Substitutions in a minibinder against ribosomal RNA large subunit methyltransferase H

The starting design is a 64-residue minibinder with two helices joined by a loop, and it has no reliably predicted position on its target, bacterial ribosomal RNA large subunit methyltransferase H. All structures are computed, and the effect of each substitution is inferred from the predicted interface rather than measured.

Target sequence: MKITILAVGRLKEPHWRAAQREYLERLEHFAKLELRELEEDAQFLAQLPAGAKLVLLDEKAPSIDSEAWAAQVIGEAEMRFGAKGLVFAIGGADGLPEALRALAWKSISFGRATLPHRLARIVLLEQIYRAFTILRGLPYHRGG

Starting binder sequence: SEERERALRELEARIEGAPALARFILELFESGGSERIIRSLAGALPEDLEDTVEFAREIEEASQ

The first variant combines L21P and F24H in the binder's first helix, where neither original residue has assignable contacts. If both substitutions are made, binding is likely to be poorer than for the starting design. The binder remains unplaced. Proline may disrupt the helix, and histidine offers a more polar surface than phenylalanine.

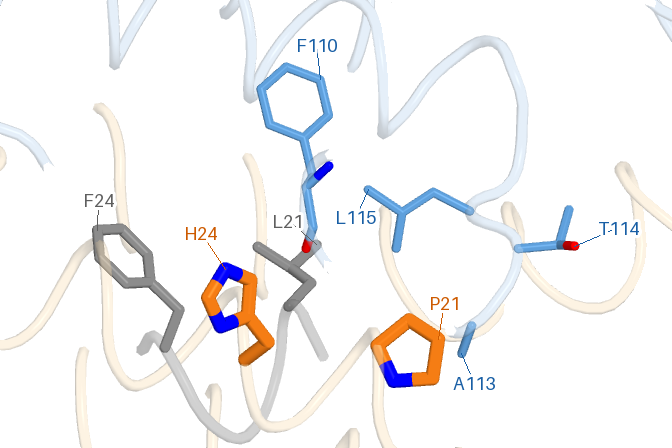
Binder L21P and F24H near target F110, A113, T114 and L115, with the old binder laid onto the new pose, old side chains in gray, new ones in orange and target residues in blue. Each close-up shows one of several predicted models, with close polar atoms joined by dashes; the discussion ignores those that don't recur across predictions.

S40L replaces a second-helix serine that has no defined partner. The predicted grip on the target neither tightens nor loosens appreciably, so the starting design remains the running best. The added hydrophobic surface appears insufficient to settle the binder on a site.

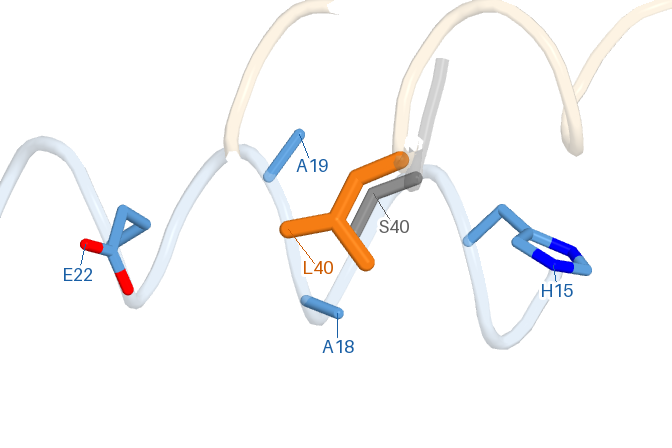
Binder S40L with target H15, A18, A19 and E22.

F24L and L28P alter two hydrophobic first-helix residues whose contacts are undetermined. Relative to the running best, the pair is predicted to disfavor complex formation. No dependable placement emerges, though proline, which cannot donate a backbone hydrogen bond, is a plausible liability within a helix.

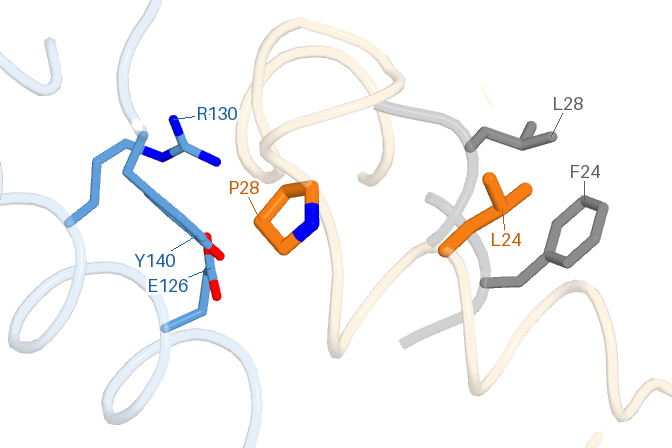
Binder F24L and L28P near target E126, R130 and Y140, with the old binder laid onto the new pose.

F24Y and L28Q put polar groups at the same two positions. Computed affinity decreases relative to the running best. There are again no trustworthy contacts to inspect, but a loss without proline suggests that at least one position prefers a nonpolar side chain.

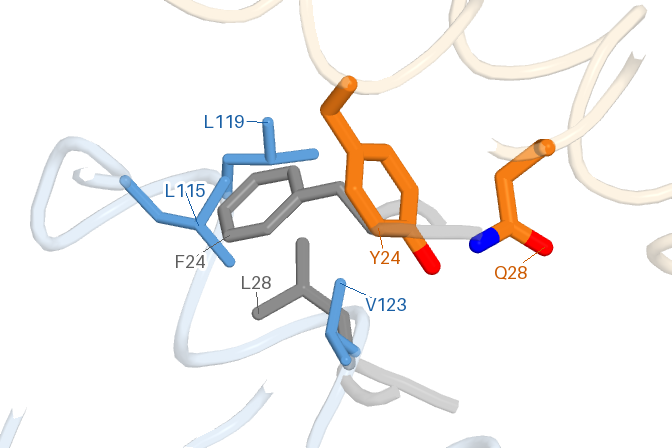
Binder F24Y and L28Q near target L115, L119 and V123, with the old binder laid onto the new pose.

S34N changes a loop serine with no established contacts. Set against the running best, the variant shows superior predicted binding and is carried forward. The binder now takes a defined position, with N34 lying against target R26 and hydrogen bonding to it. The amide reaches farther than a serine hydroxyl and may anchor the loop by accepting a hydrogen bond from the arginine.

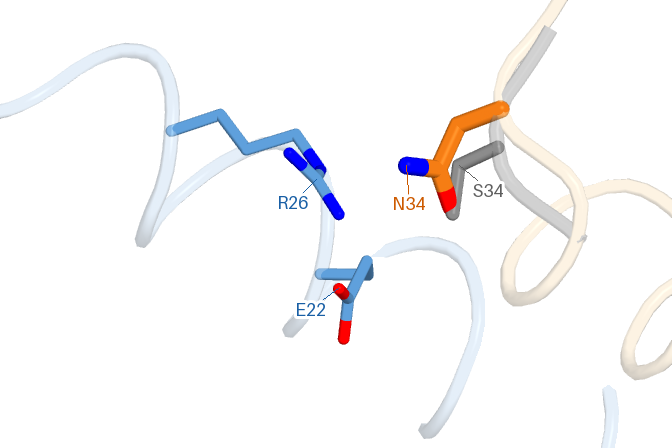
Binder S34N with target E22 and R26.

G33A and N34S alter the loop, where G33 grazes target Y140 and N34 bonds to target R26. With these substitutions, binding is expected to be poorer. The binder loses its defined position, consistent with removal of the asparagine, although alanine may also restrict a turn that glycine allows.

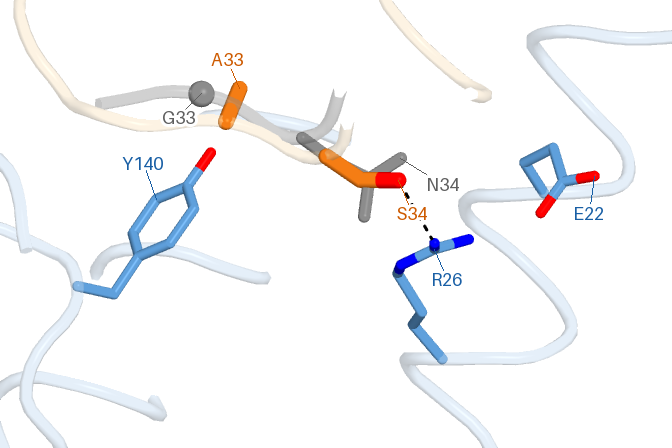
Binder G33A and N34S with target E22, R26 and Y140.

S40L and A42L add two leucines to the second helix, where S40 rests on target A18 and A19 and A42 has no consistent partner. The modelled grip tightens, and both substitutions are kept. L40 covers the same alanines, L42 makes no lasting contact, and binder D51 gains a salt bridge to target R118. Leucine plausibly suits the small nonpolar patch, but S40L alone was neutral in the starting design, so the gain cannot be assigned to either substitution.

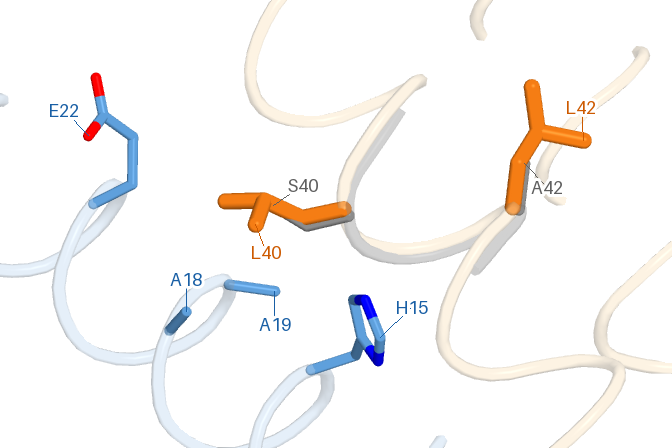
Binder S40L and A42L with target H15, A18, A19 and E22.

G32A, L40F and D51S are made together. Binder G32 brushes target Y140 and R142, L40 covers the alanine patch, and D51 pairs with target R118 while lying near the like-charged target E13. The combination is predicted to strongly disfavor complex formation, and the binder can no longer be placed. Crowding by phenylalanine, a constrained loop and loss of the salt bridge are all possible causes.

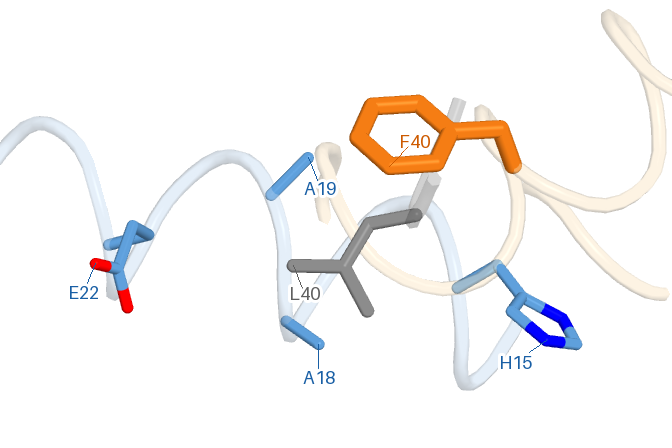
Binder L40F near target H15, A18, A19 and E22, with the variant laid onto the earlier design's pose.

L28F enlarges a first-helix residue that sits against target E126. Predicted affinity falls far below that of the running best, and no reliable pose remains. Because this substitution stands alone and preserves hydrophobicity, the likely problem is shape: a rigid ring may not fit the space that leucine occupies.

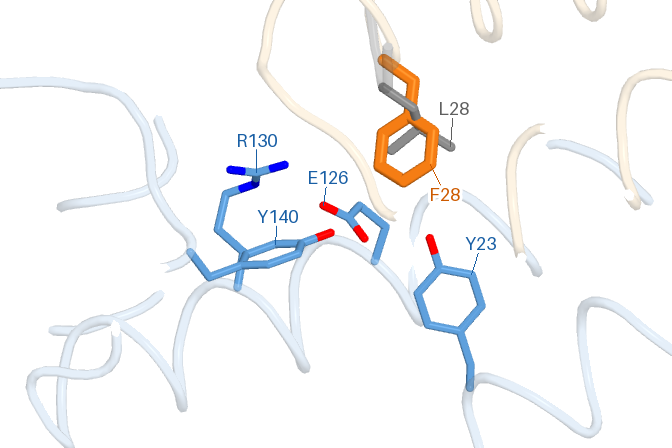
Binder L28F with target Y23, E126, R130 and Y140.

G43F and D48E lie in the second helix. The G43 backbone hydrogen bonds to target H15, while D48 touches and hydrogen bonds to target W16 and forms a salt bridge with target R118. Computed binding proves superior, making this variant the running best. F43 packs against target H15, and E48 keeps the aspartate's interactions. The binder gives up its D51 salt bridge, along with the packing of L41 on target A19 and E47 on target H15. The new ring contact, replacement of a helical glycine or glutamate's longer reach may outweigh those losses.

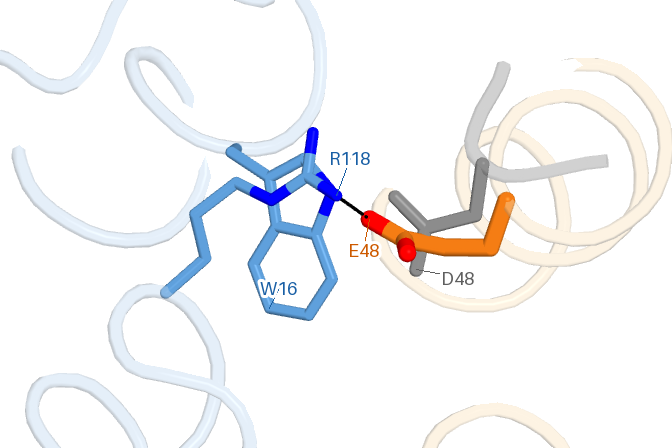
Binder D48E with target W16 and R118.

E30R, S31D and L41Q span both helices. Beforehand, E30 lightly touches target R142, S31 hydrogen bonds to target R130, and L41 lies against target W16. If all three are made, binding is predicted to be much poorer. The placement becomes uncertain, perhaps because glutamine brings a polar amide to a hydrophobic contact or because the altered charges are poorly accommodated.

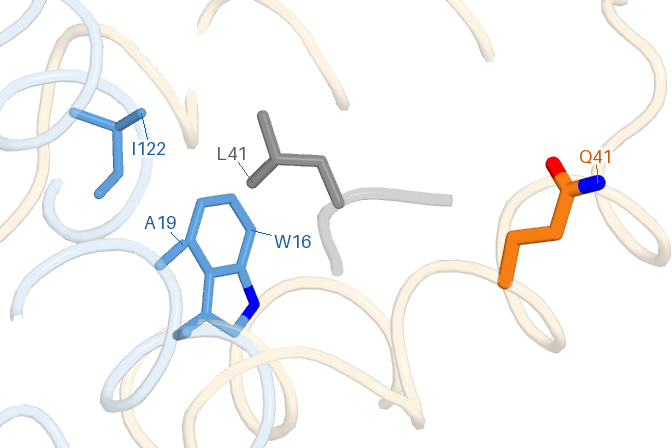
Binder L41Q near target W16, A19 and I122, with the variant laid onto the earlier design's pose.

L21Q and L41Q replace two leucines that meet target W16, with L21 also contacting target L119. The predicted grip loosens sharply, leaving no settled pose. Burying amides without hydrogen-bond partners is costly, so this region probably needs nonpolar cover, although neither substitution is tested alone.

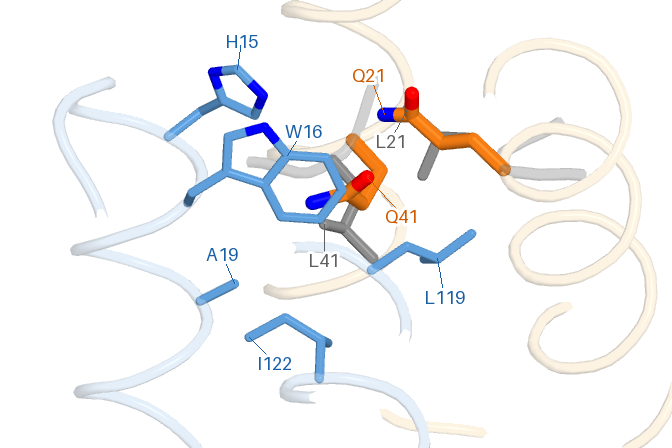
Binder L21Q and L41Q with target H15, W16, A19, L119 and I122.

S31A removes the hydroxyl that bonds to target R130. In the prediction, it seems to leave complex formation essentially unaffected, and it is not retained. A31 makes only glancing contact with target R130, Y140 and H141, suggesting that the serine's hydrogen bond contributes little.

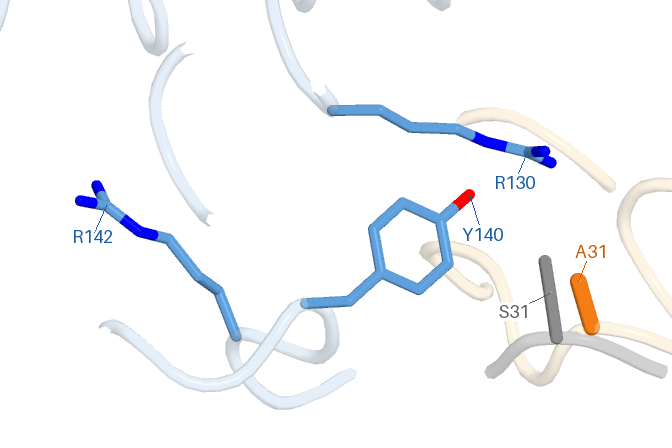
Binder S31A with target R130, Y140 and R142.

E27R, S31R and P46A change that same serine and two residues without steady target contacts, one in each helix. Modelled affinity increases, and all three enter the running best. R31 packs against target R130 despite their like charges and hydrogen bonds to target S66 and the backbone of target G144. Binder L41 regains target A19, while R27 and A46 have no regular partners. Arginine's reach, a less negative binder or a more regular second helix could each contribute.

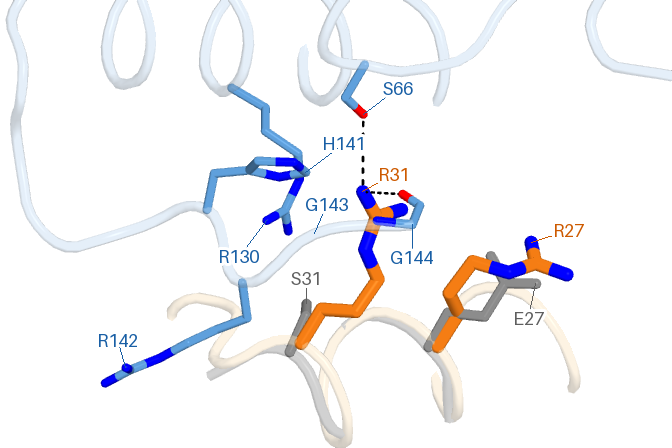
Binder S31R and E27R with target S66, R130, H141, R142, G143 and G144.

P19E replaces a first-helix proline that makes no persistent contact with the target. Compared with the running best, the variant has superior predicted binding and is adopted. E19 has no stable partner either, so contacts do not explain the gain. Removing proline may steady the helix that carries binder L21 and F24.

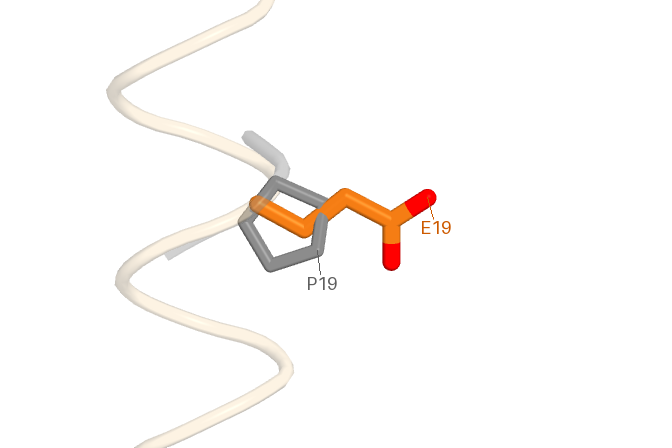
Binder P19E, with no target residue close enough to be drawn.

F24Y, R36Y and A44L alter three interface residues. F24 nestles among target L119, I122, V123 and E126, R36 packs and forms a salt bridge with target E22, and A44 touches target W16. With these substitutions, binding is expected to be far poorer. Y24 retains only target V123, Y36 hydrogen bonds to target E22 and also meets target R26, and L44 contacts target H15 and W16. Binder R27 gains a bond to the backbone of target F110, but the N34 hydrogen bond and some packing by binder L40 and L41 disappear. A hydroxyl in a largely nonpolar site, the missing salt bridge or the added bulk may be responsible.

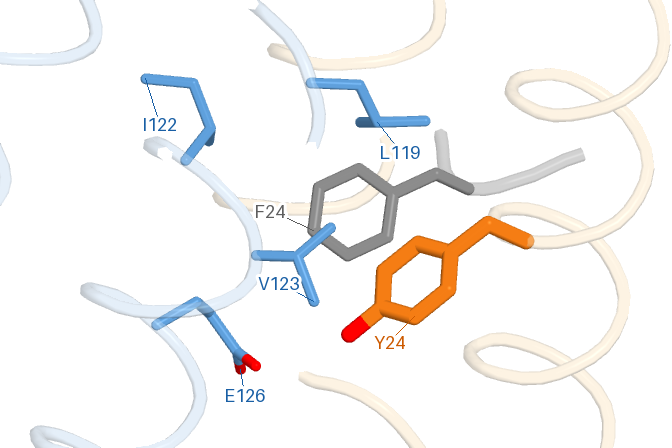
Binder F24Y with target L119, I122, V123 and E126.

F24Q, L40V and F43Y change the same phenylalanine, the leucine on target A18 and A19, and the ring on target H15. The computed grip loosens greatly. Q24 reaches only target V123, V40 contacts target A19 and E22, and Y43 stays on target H15. Binder A44 and E48 gain contacts around target H15 and W16, while binder R31, I37 and L41 lose interactions. The shrunken contact at position 24 echoes the preceding variant and suggests that phenylalanine matters, without isolating its effect.

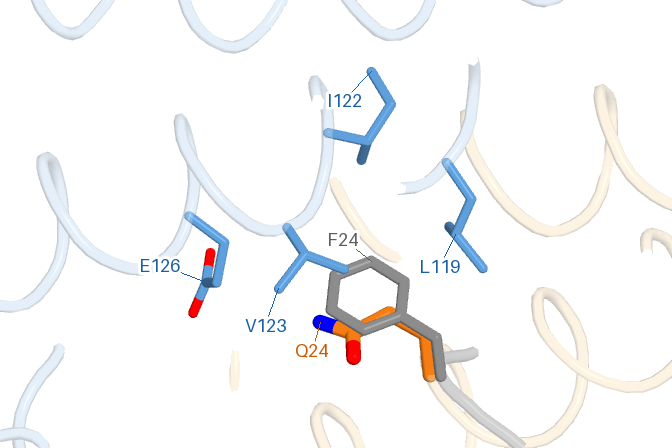
Binder F24Q with target L119, I122, V123 and E126.

L21F enlarges the leucine that contacts target W16 and L119. Relative to the running best, it is predicted to disfavor complex formation. F21 keeps both partners and binder R31 picks up a hydrogen bond to the backbone of target G144, so the contacts offer no clear explanation. The ring may simply fit less well than leucine.

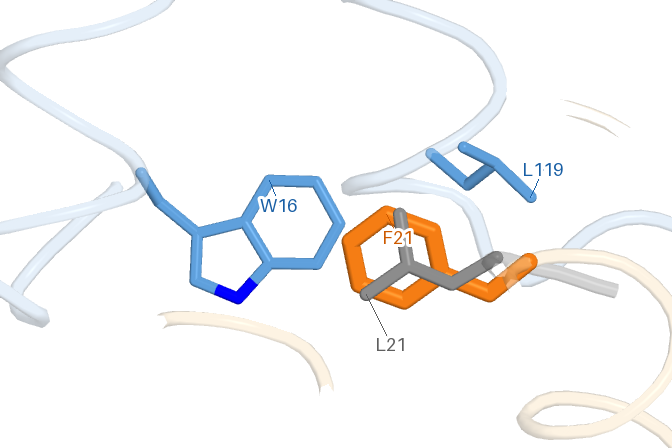
Binder L21F with target W16 and L119.

The best design overall is the one completed by P19E, which also carries E27R, S31R, S34N, S40L, A42L, G43F, P46A and D48E. Its interface is modelled with confidence, and its predicted binding is far better than that of the starting design.

Final binder sequence: SEERERALRELEARIEGAEALARFILRLFERGGNERIIRLLLFALAEELEDTVEFAREIEEASQ

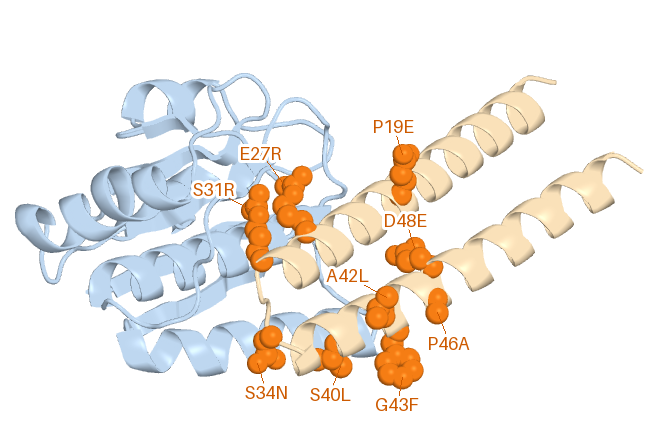
The whole final complex, with the target in pale blue, the binder in pale orange and side chains that differ from the start as orange spheres.

The predictions favor a binder that covers target W16, A18, A19, L119, I122 and V123 with well-fitted nonpolar side chains: leucines at 21, 40 and 41, phenylalanine at 24 and alanine at 44. Binder L28 on target E126, I37 on target E22 and Y23, and F43 on target H15 extend this packing. Around it they favor polar side chains with sufficient reach, namely N34 for target R26, R36 for target E22, E47 for target H15, and E48 for target W16 and R118. Binder R31 meets target R130 through packing and a backbone hydrogen bond.

The predictions disfavor aromatic enlargement of binder L21 and especially L28, and they prefer glutamate to proline at 19. Combined substitutions further suggest avoiding prolines elsewhere in the helices and polar groups at binder positions 21, 24, 28 and 41.